Scientist: The target is FliS, a flagellar protein from Acidithiobacillus thiooxidans, and the binder is a nanobody, numbered sequentially along its chain rather than by an antibody scheme.

Target sequence: MHHTLKQSARDQSLDSIQETDFSLMQLGLEGVVAYLTRIQNALEHRDYVAKRVAVERAEQLVQHLLLHLGAETQKAVILRLDRLYRYLLLKLARCNMFNDMEALYGCEPIIADLRLEWAIVQGERRDEDVRFSRLIDFDDMLTG

Starting nanobody: EVQLVESGGGLVQAGGSLRLSCVASGIGYLMLTMAWYRQPPGNERDWVATIRFARPEYADSVKGRFTVSRDNAKNTLYLQMNSLEPEDTATYYCWDKSRKIWGQGTLVTVSS

In silico complex, binder last:
């Protein structure tokens, strides 16, 4: 009992902190891409009920990812993640309201930058090393 | 570091089939817009197919014969090539549009 609990807690504190953050990001972003795929299919087939359902589920998933950022709001990388998730929600809302295929395609660079920012959070890259790889201009996020 | 590695190339007779794979490695890798290009001997790299979310698009020369697909759980992009012709002889590369990285390529040779 004591040995098993101590071994399990140590493994969780070292691997599960990194694995939980990575697994949460990877699973969540994979889920968003899966819903974007359903939205694209629904729009192409003019199935607006399926589109609405897929958009709403994607929005719920992004909102859950956004809520999990709150503990480290003072770091620049966390602020950029927060803004990227909110920009993604804006694009999804445009898809839903206007059946806007350009808004749907606009989600792709946002998701690419989310992966980049999470690599910084995980210590795989430094912020200054990825500066010119970013696709989204934060000054443009408020205007779309 | 993210790498793309193509495989499945080889020698095949005209009319035959091959399936190419492109495996992405790297922690946190997520495929978005992916493409296949090919470079015939002595020529420039030509676009073959793109997959964006659920939508594939194909060069006219391969429509109906080639199918692009992916398995996001395995981070693998596929190119199913049917009814191969000698003109399909080339080194085939996968391309990740968002990261702007190429694989090293896999050679396909189609003999008469």
């Amino acid at each position: 009992m004591h040995h098993t609990l101590k071994q399990s807690a140590r493994d969780q504190s070292l691997d599960s902190i990194q694995e939980t953050d990575f697994s949460l990001m990877q699973l969540g972003l994979e889920g968003v891409v899966a819903y974007l795929t359903r939205i694209q299919n629904a729009l192409e087939h003019r199935d607006y009920v399926a589109k609405r359902v897929a958009v709403e589920r994607a929005e719920q998933l992004v909102q859950h990812l956004l809520l999990h950022l709150g503990a480290e709001t003072q770091k620049a990388v966390i602020l950029r993640l927060d803004r990227l998730y909110r920009y993604l929600l804006l694009k999804l809302a445009r898809c839903n309201m206007f059946n806007d295929m350009e808004a749907l395609y606009g989600c792709e660079p946002i998701i690419a930058d989310l992966r980049l920012e999470w690599a910084i959070v995980q210590g795989e890259r430094r912020d200054e090393d990825v500066r010119f790889s970013r696709l989204i201009d934060f000054d443009d996020m408020l205007t779309g | 570091e993210v790498q793309l590695v193509e495989s499945g190339g080889g020698l095949v007779q005209a009319g035959g089939s091959l399936r190419l794979s492109c495996v992405a490695s790297g922690i946190g890798y997520l495929m978005l817009t992916m493409a296949w290009y090919r470079q015939p001997p002595g020529n420039e790299r030509d676009w073959v197919a793109t997959i964006r979310f659920a939508r594939p698009e194909y060069a006219d020369s391969v429509k109906g014969r080639f199918t692009v697909s992916r398995d996001n759980a395995k981070n693998t992009l596929y190119l199913q090539m049917n009814s191969l012709e000698p003109e399909d002889t080339a080194t085939y590369y996968c391309w990740d549009k968002s990261r702007k990285i190429w694989g090293q390529g896999t050679l396909v040779t189609v003999s008469s």

What is the site like?

Colleague: It is a helical surface with hydrophobic, polar and charged side chains. All structures and binding effects here are computed rather than measured, so they may be mistaken. Each variant is compared with the reference, the best design so far.

Scientist: What does R52S/F53H, in the binder's CDR2 loop, do?

Colleague: It ranks lower than the start. The swaps remove a positive charge and make an aromatic ring more polar, but neither design has a dependable pose, so contacts cannot explain the difference.

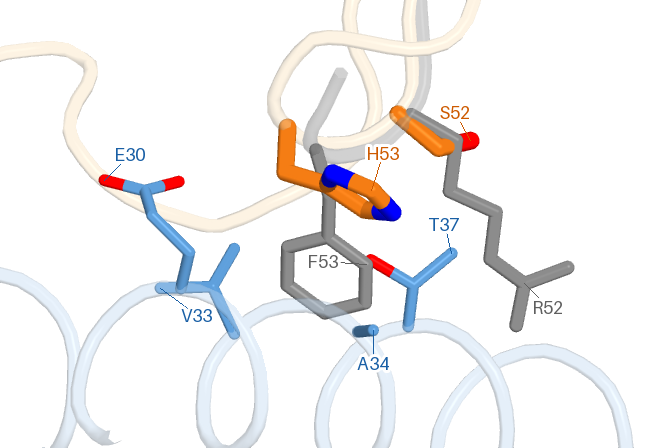
R52S/F53H near target E30, V33, A34 and T37, with the old binder laid onto the new pose, old side chains gray, new ones orange and target residues blue. These views use one predicted model apiece and draw its polar contacts as dashes; the discussion ignores those that don't recur across predictions.

Scientist: And F53L alone?

Colleague: That ranks far higher and becomes the reference. A defined pose appears, with binder L53 nestled against target L36, Q40, L104 and Y105. This largely hydrophobic patch seems to fit a branched aliphatic side chain better than a broad, rigid ring.

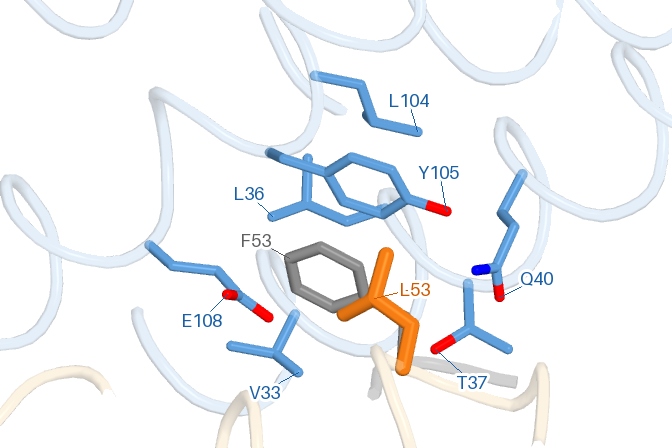
F53L among target residues including L36, Q40, L104 and Y105.

Scientist: What about T33S, in CDR1?

Colleague: The calculation strongly disfavors it. Binder T33 hydrogen-bonds to target E108, whereas the serine variant has no reliable placement. Serine keeps the hydroxyl and loses only a methyl group, so that contact doesn't explain the drop.

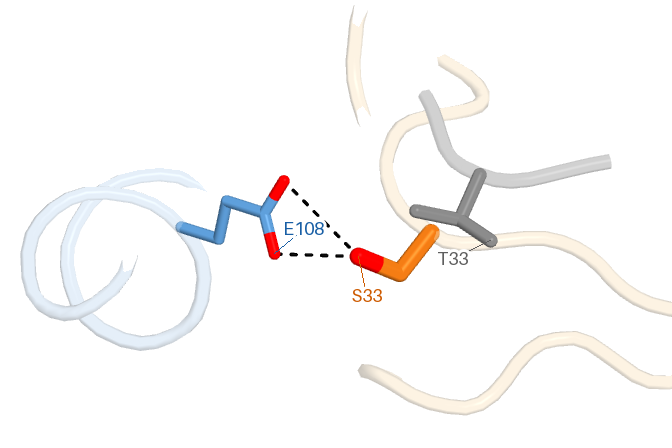
T33S beside target E108.

Scientist: Suppose it comes with a CDR3 swap, as T33S/K97Y?

Colleague: The predicted effect is positive, and both swaps join L53 in the reference. Binder S33 hydrogen-bonds to target E108 as threonine does, and adds a backbone hydrogen bond. Binder Y29 gains a backbone hydrogen bond to target R115, binder L53 reaches E108, and binder I27 shifts from target E124 to A119.

Since T33S alone is disfavored, K97Y makes the difference when serine is present. Yet neither K97 nor Y97 holds a steady target contact, so its influence may be indirect, perhaps through loop shape.

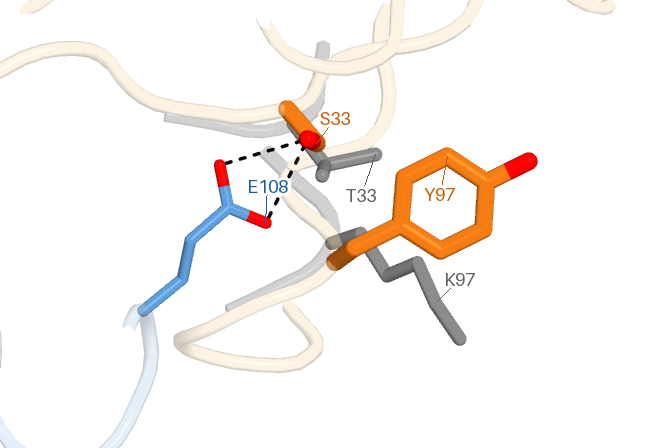
T33S/K97Y, shown with target E108.

Scientist: What happens with L53F in this background?

Colleague: It is predicted to bind far worse. Binder L53 touches target L36, Q40, L104, Y105 and E108, and with phenylalanine the pose becomes uncertain again. Leucine is preferred in both backgrounds, suggesting that shape matters here as well as hydrophobicity.

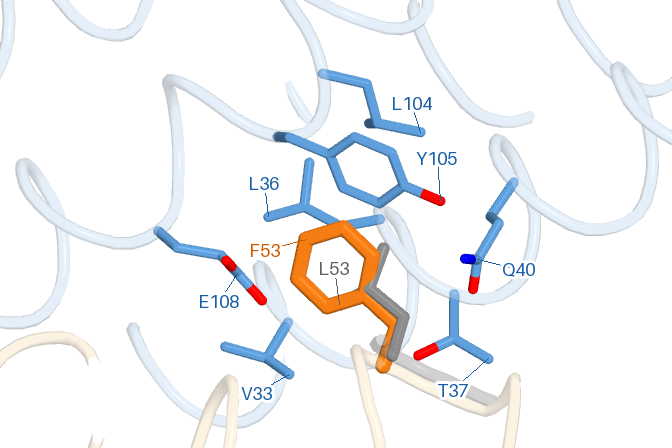
L53F with target residues including L36, Q40, L104, Y105 and E108.

Scientist: How does S33L fare?

Colleague: It ranks lower. Leucine has no hydroxyl, and the hydrogen bonds to target E108 disappear with no steady contact replacing them. Binder L32 also loses target V33, while binder I27 moves from target A119 to E124 and R125. The lost polar pairing is a plausible cause.

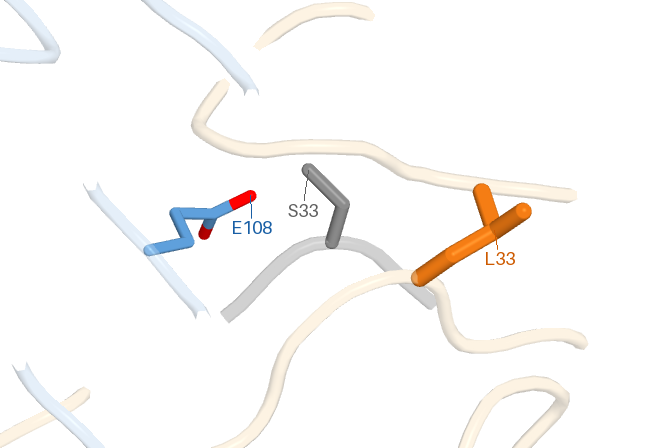
S33L next to target E108.

Scientist: And S33K/R55M, spanning CDR1 and CDR2?

Colleague: The predicted effect is strongly negative, with no clear pose. The swaps remove the serine that bonds to target E108 and the arginine that forms a salt bridge with target E44. Lysine might seem a natural partner for glutamate, but it may be too long here, and methionine has no charge to offer E44. Either swap could be responsible.

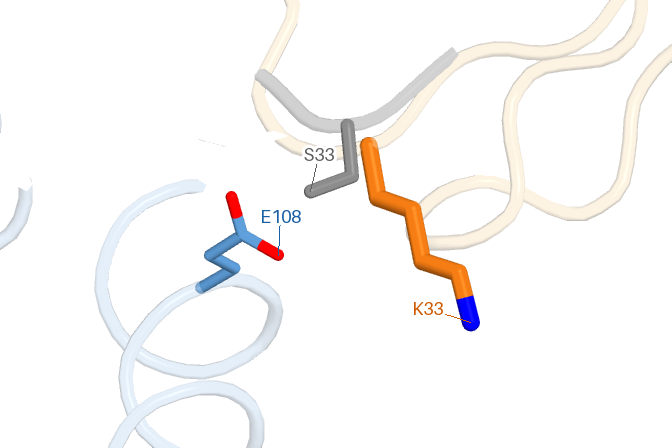
S33K near target E108, with the variant laid onto the earlier design's pose.

Scientist: What about S33K/A54Y?

Colleague: That ranks far lower, and its placement is unresolved. In the reference, binder A54 makes a backbone hydrogen bond to target Q40. Tyrosine could in principle keep such a bond, but its bulk might crowd the loop. Its effect cannot be separated from the lysine's.

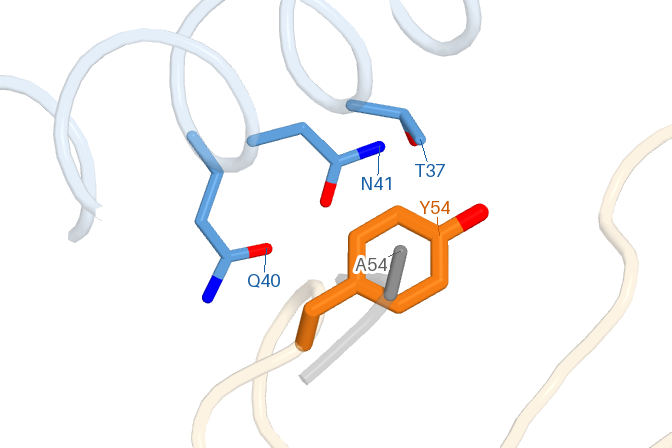
A54Y with target T37, Q40 and N41.

Scientist: And S33H/A54K?

Colleague: It is heavily disfavored by the calculation. No convincing pose remains to support the bonds to target E108 and Q40. Both small residues again become larger, which suggests limited room, although no variant isolates binder position 54.

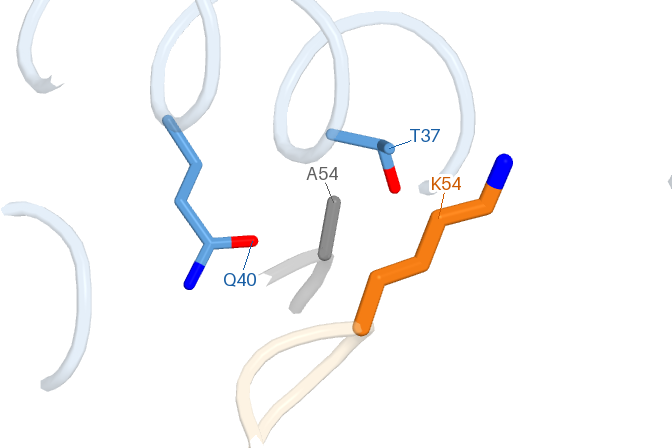
A54K beside target T37 and Q40.

Scientist: What does I27L/L32R do in CDR1?

Colleague: It is predicted to bind much worse, and the pose changes. Binder I27 rests on target A119, whereas L27 meets target E30, V33 and R115. Binder L32 lies against target V33 and E108, whereas R32 meets target Y105. Putting a charge at a hydrophobic contact may drive the rearrangement, but the swap at 27 could contribute too.

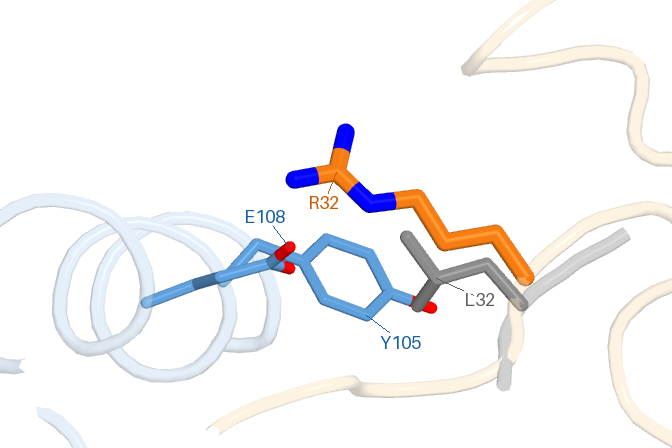
L32R with target Y105 and E108, the old binder laid onto the new pose.

Scientist: How about L53N?

Colleague: It ranks far below the reference and has no settled pose. Asparagine is close to leucine in size, but its polar amide is probably a poor partner for target L36, L104 and Y105. Together with phenylalanine, it suggests this patch selects for both shape and nonpolar character.

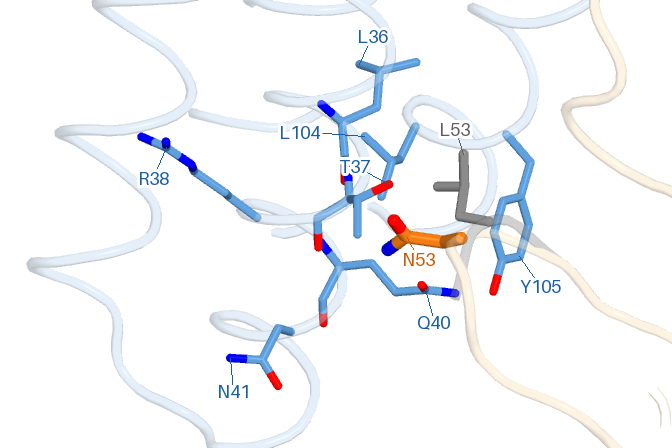
L53N near target L36, Q40, L104 and Y105, with the variant laid onto the earlier design's pose.

Scientist: What comes of L30V/S98G, in CDR1 and CDR3?

Colleague: A large negative predicted effect, with the pose left uncertain. Binder L30 lies against target E30, V33 and R115, while binder S98 only grazes target E108, P109 and A112. Valine shortens the reach and glycine may loosen its loop, but this pair cannot tell us which matters more.

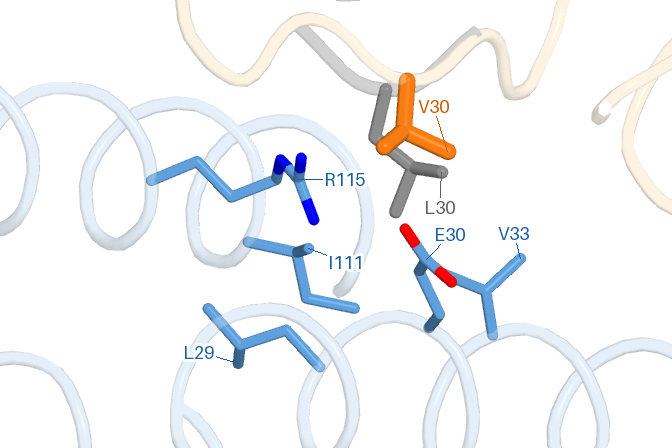
L30V near target E30, V33 and R115, with the variant laid onto the earlier design's pose.

Scientist: And L30I?

Colleague: The calculation favors it, so I30 enters the reference. Isoleucine keeps the packing against target R115 but gives up leucine's contacts with target E30 and V33. The contacts therefore don't explain the gain. Branching nearer the backbone might suit the loop's conformation.

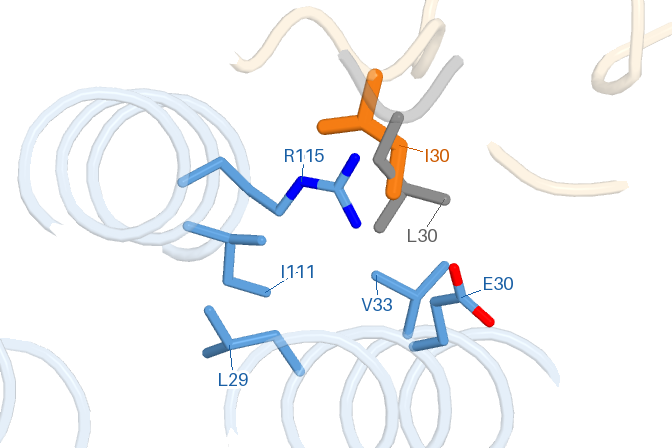
L30I with target L29, E30, V33, I111 and R115.

Scientist: What about G28S, in the same loop?

Colleague: That variant ranks much lower. Binder G28 has a backbone hydrogen bond to target R115, while S28 merely leans against it. The binder also loses Y29's backbone bond to R115, I27's contact with target A119 and R52's salt bridge with target E108, though its R99 gains a contact with target L135. Glycine may allow a close approach or backbone geometry that serine cannot match.

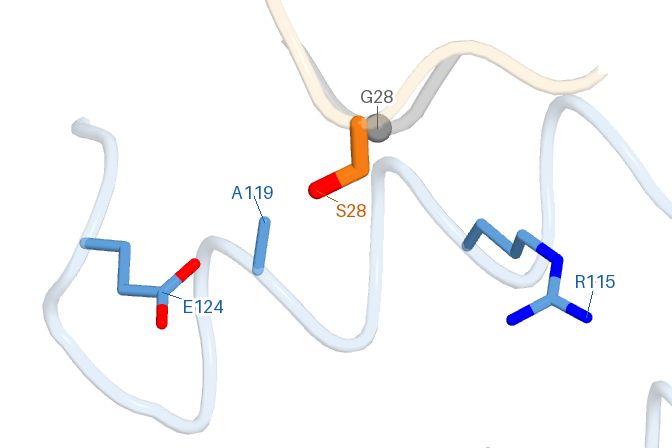
G28S with target R115, A119 and E124.

Scientist: How does I30V compare?

Colleague: It is predicted to bind far worse. Valine still touches target R115, but binder Y29 loses its backbone bond to that arginine, and binder S98 loses contact with target P109. Valine branches as isoleucine does, so branching alone seems insufficient. The extra carbon may help position the loop.

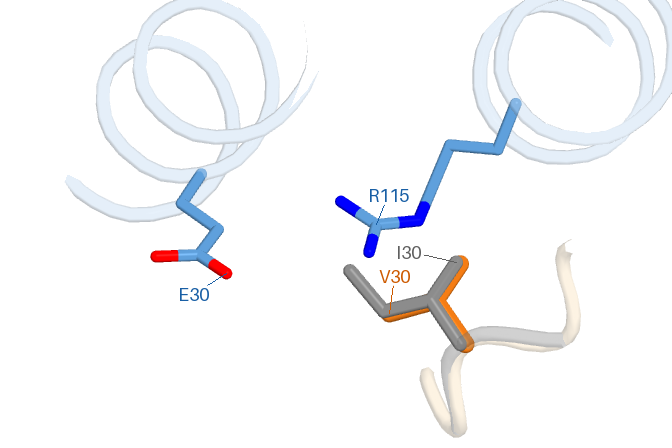
I30V beside target E30 and R115.

Scientist: Which design comes out best overall?

Colleague: The one carrying L30I/T33S/F53L/K97Y, which ranks far higher than the start and has a confidently predicted interface.

Final sequence: EVQLVESGGGLVQAGGSLRLSCVASGIGYIMLSMAWYRQPPGNERDWVATIRLARPEYADSVKGRFTVSRDNAKNTLYLQMNSLEPEDTATYYCWDYSRKIWGQGTLVTVSS

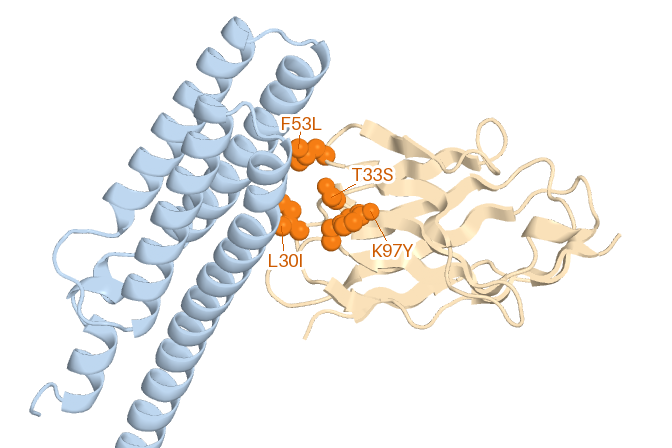
The whole final complex, with the target pale blue, the binder pale orange and side chains that differ from the start as orange spheres.

Scientist: So what does this target want from a binder?

Colleague: The predictions favor an interface carried by CDR1 and CDR2. In CDR2, they favor leucine at 53 against the target patch around L36, L104 and Y105. Beside it, binder R52 and R55 form salt bridges with target E108 and E44 respectively, and R52 and A54 make backbone hydrogen bonds to target Q40, although none of these neighbors is swapped alone.

In CDR1, they favor glycine at 28 and isoleucine at 30, with binder G28 and Y29 making backbone hydrogen bonds to target R115. Hydrophobic I27 and L32 on the binder cover target A119 and V33, and a small hydroxyl side chain at binder 33 pairs with target E108. Serine is favored there only alongside Y97, even though CDR3's direct contact is limited to S98 on target P109.

The predictions argue against phenylalanine or asparagine at binder 53, serine at 28, valine at 30 and leucine at 33. More tentatively, because the evidence comes from paired swaps, they also disfavor other large residues at 33 or 54, a charge at 32 and removing either CDR2 arginine.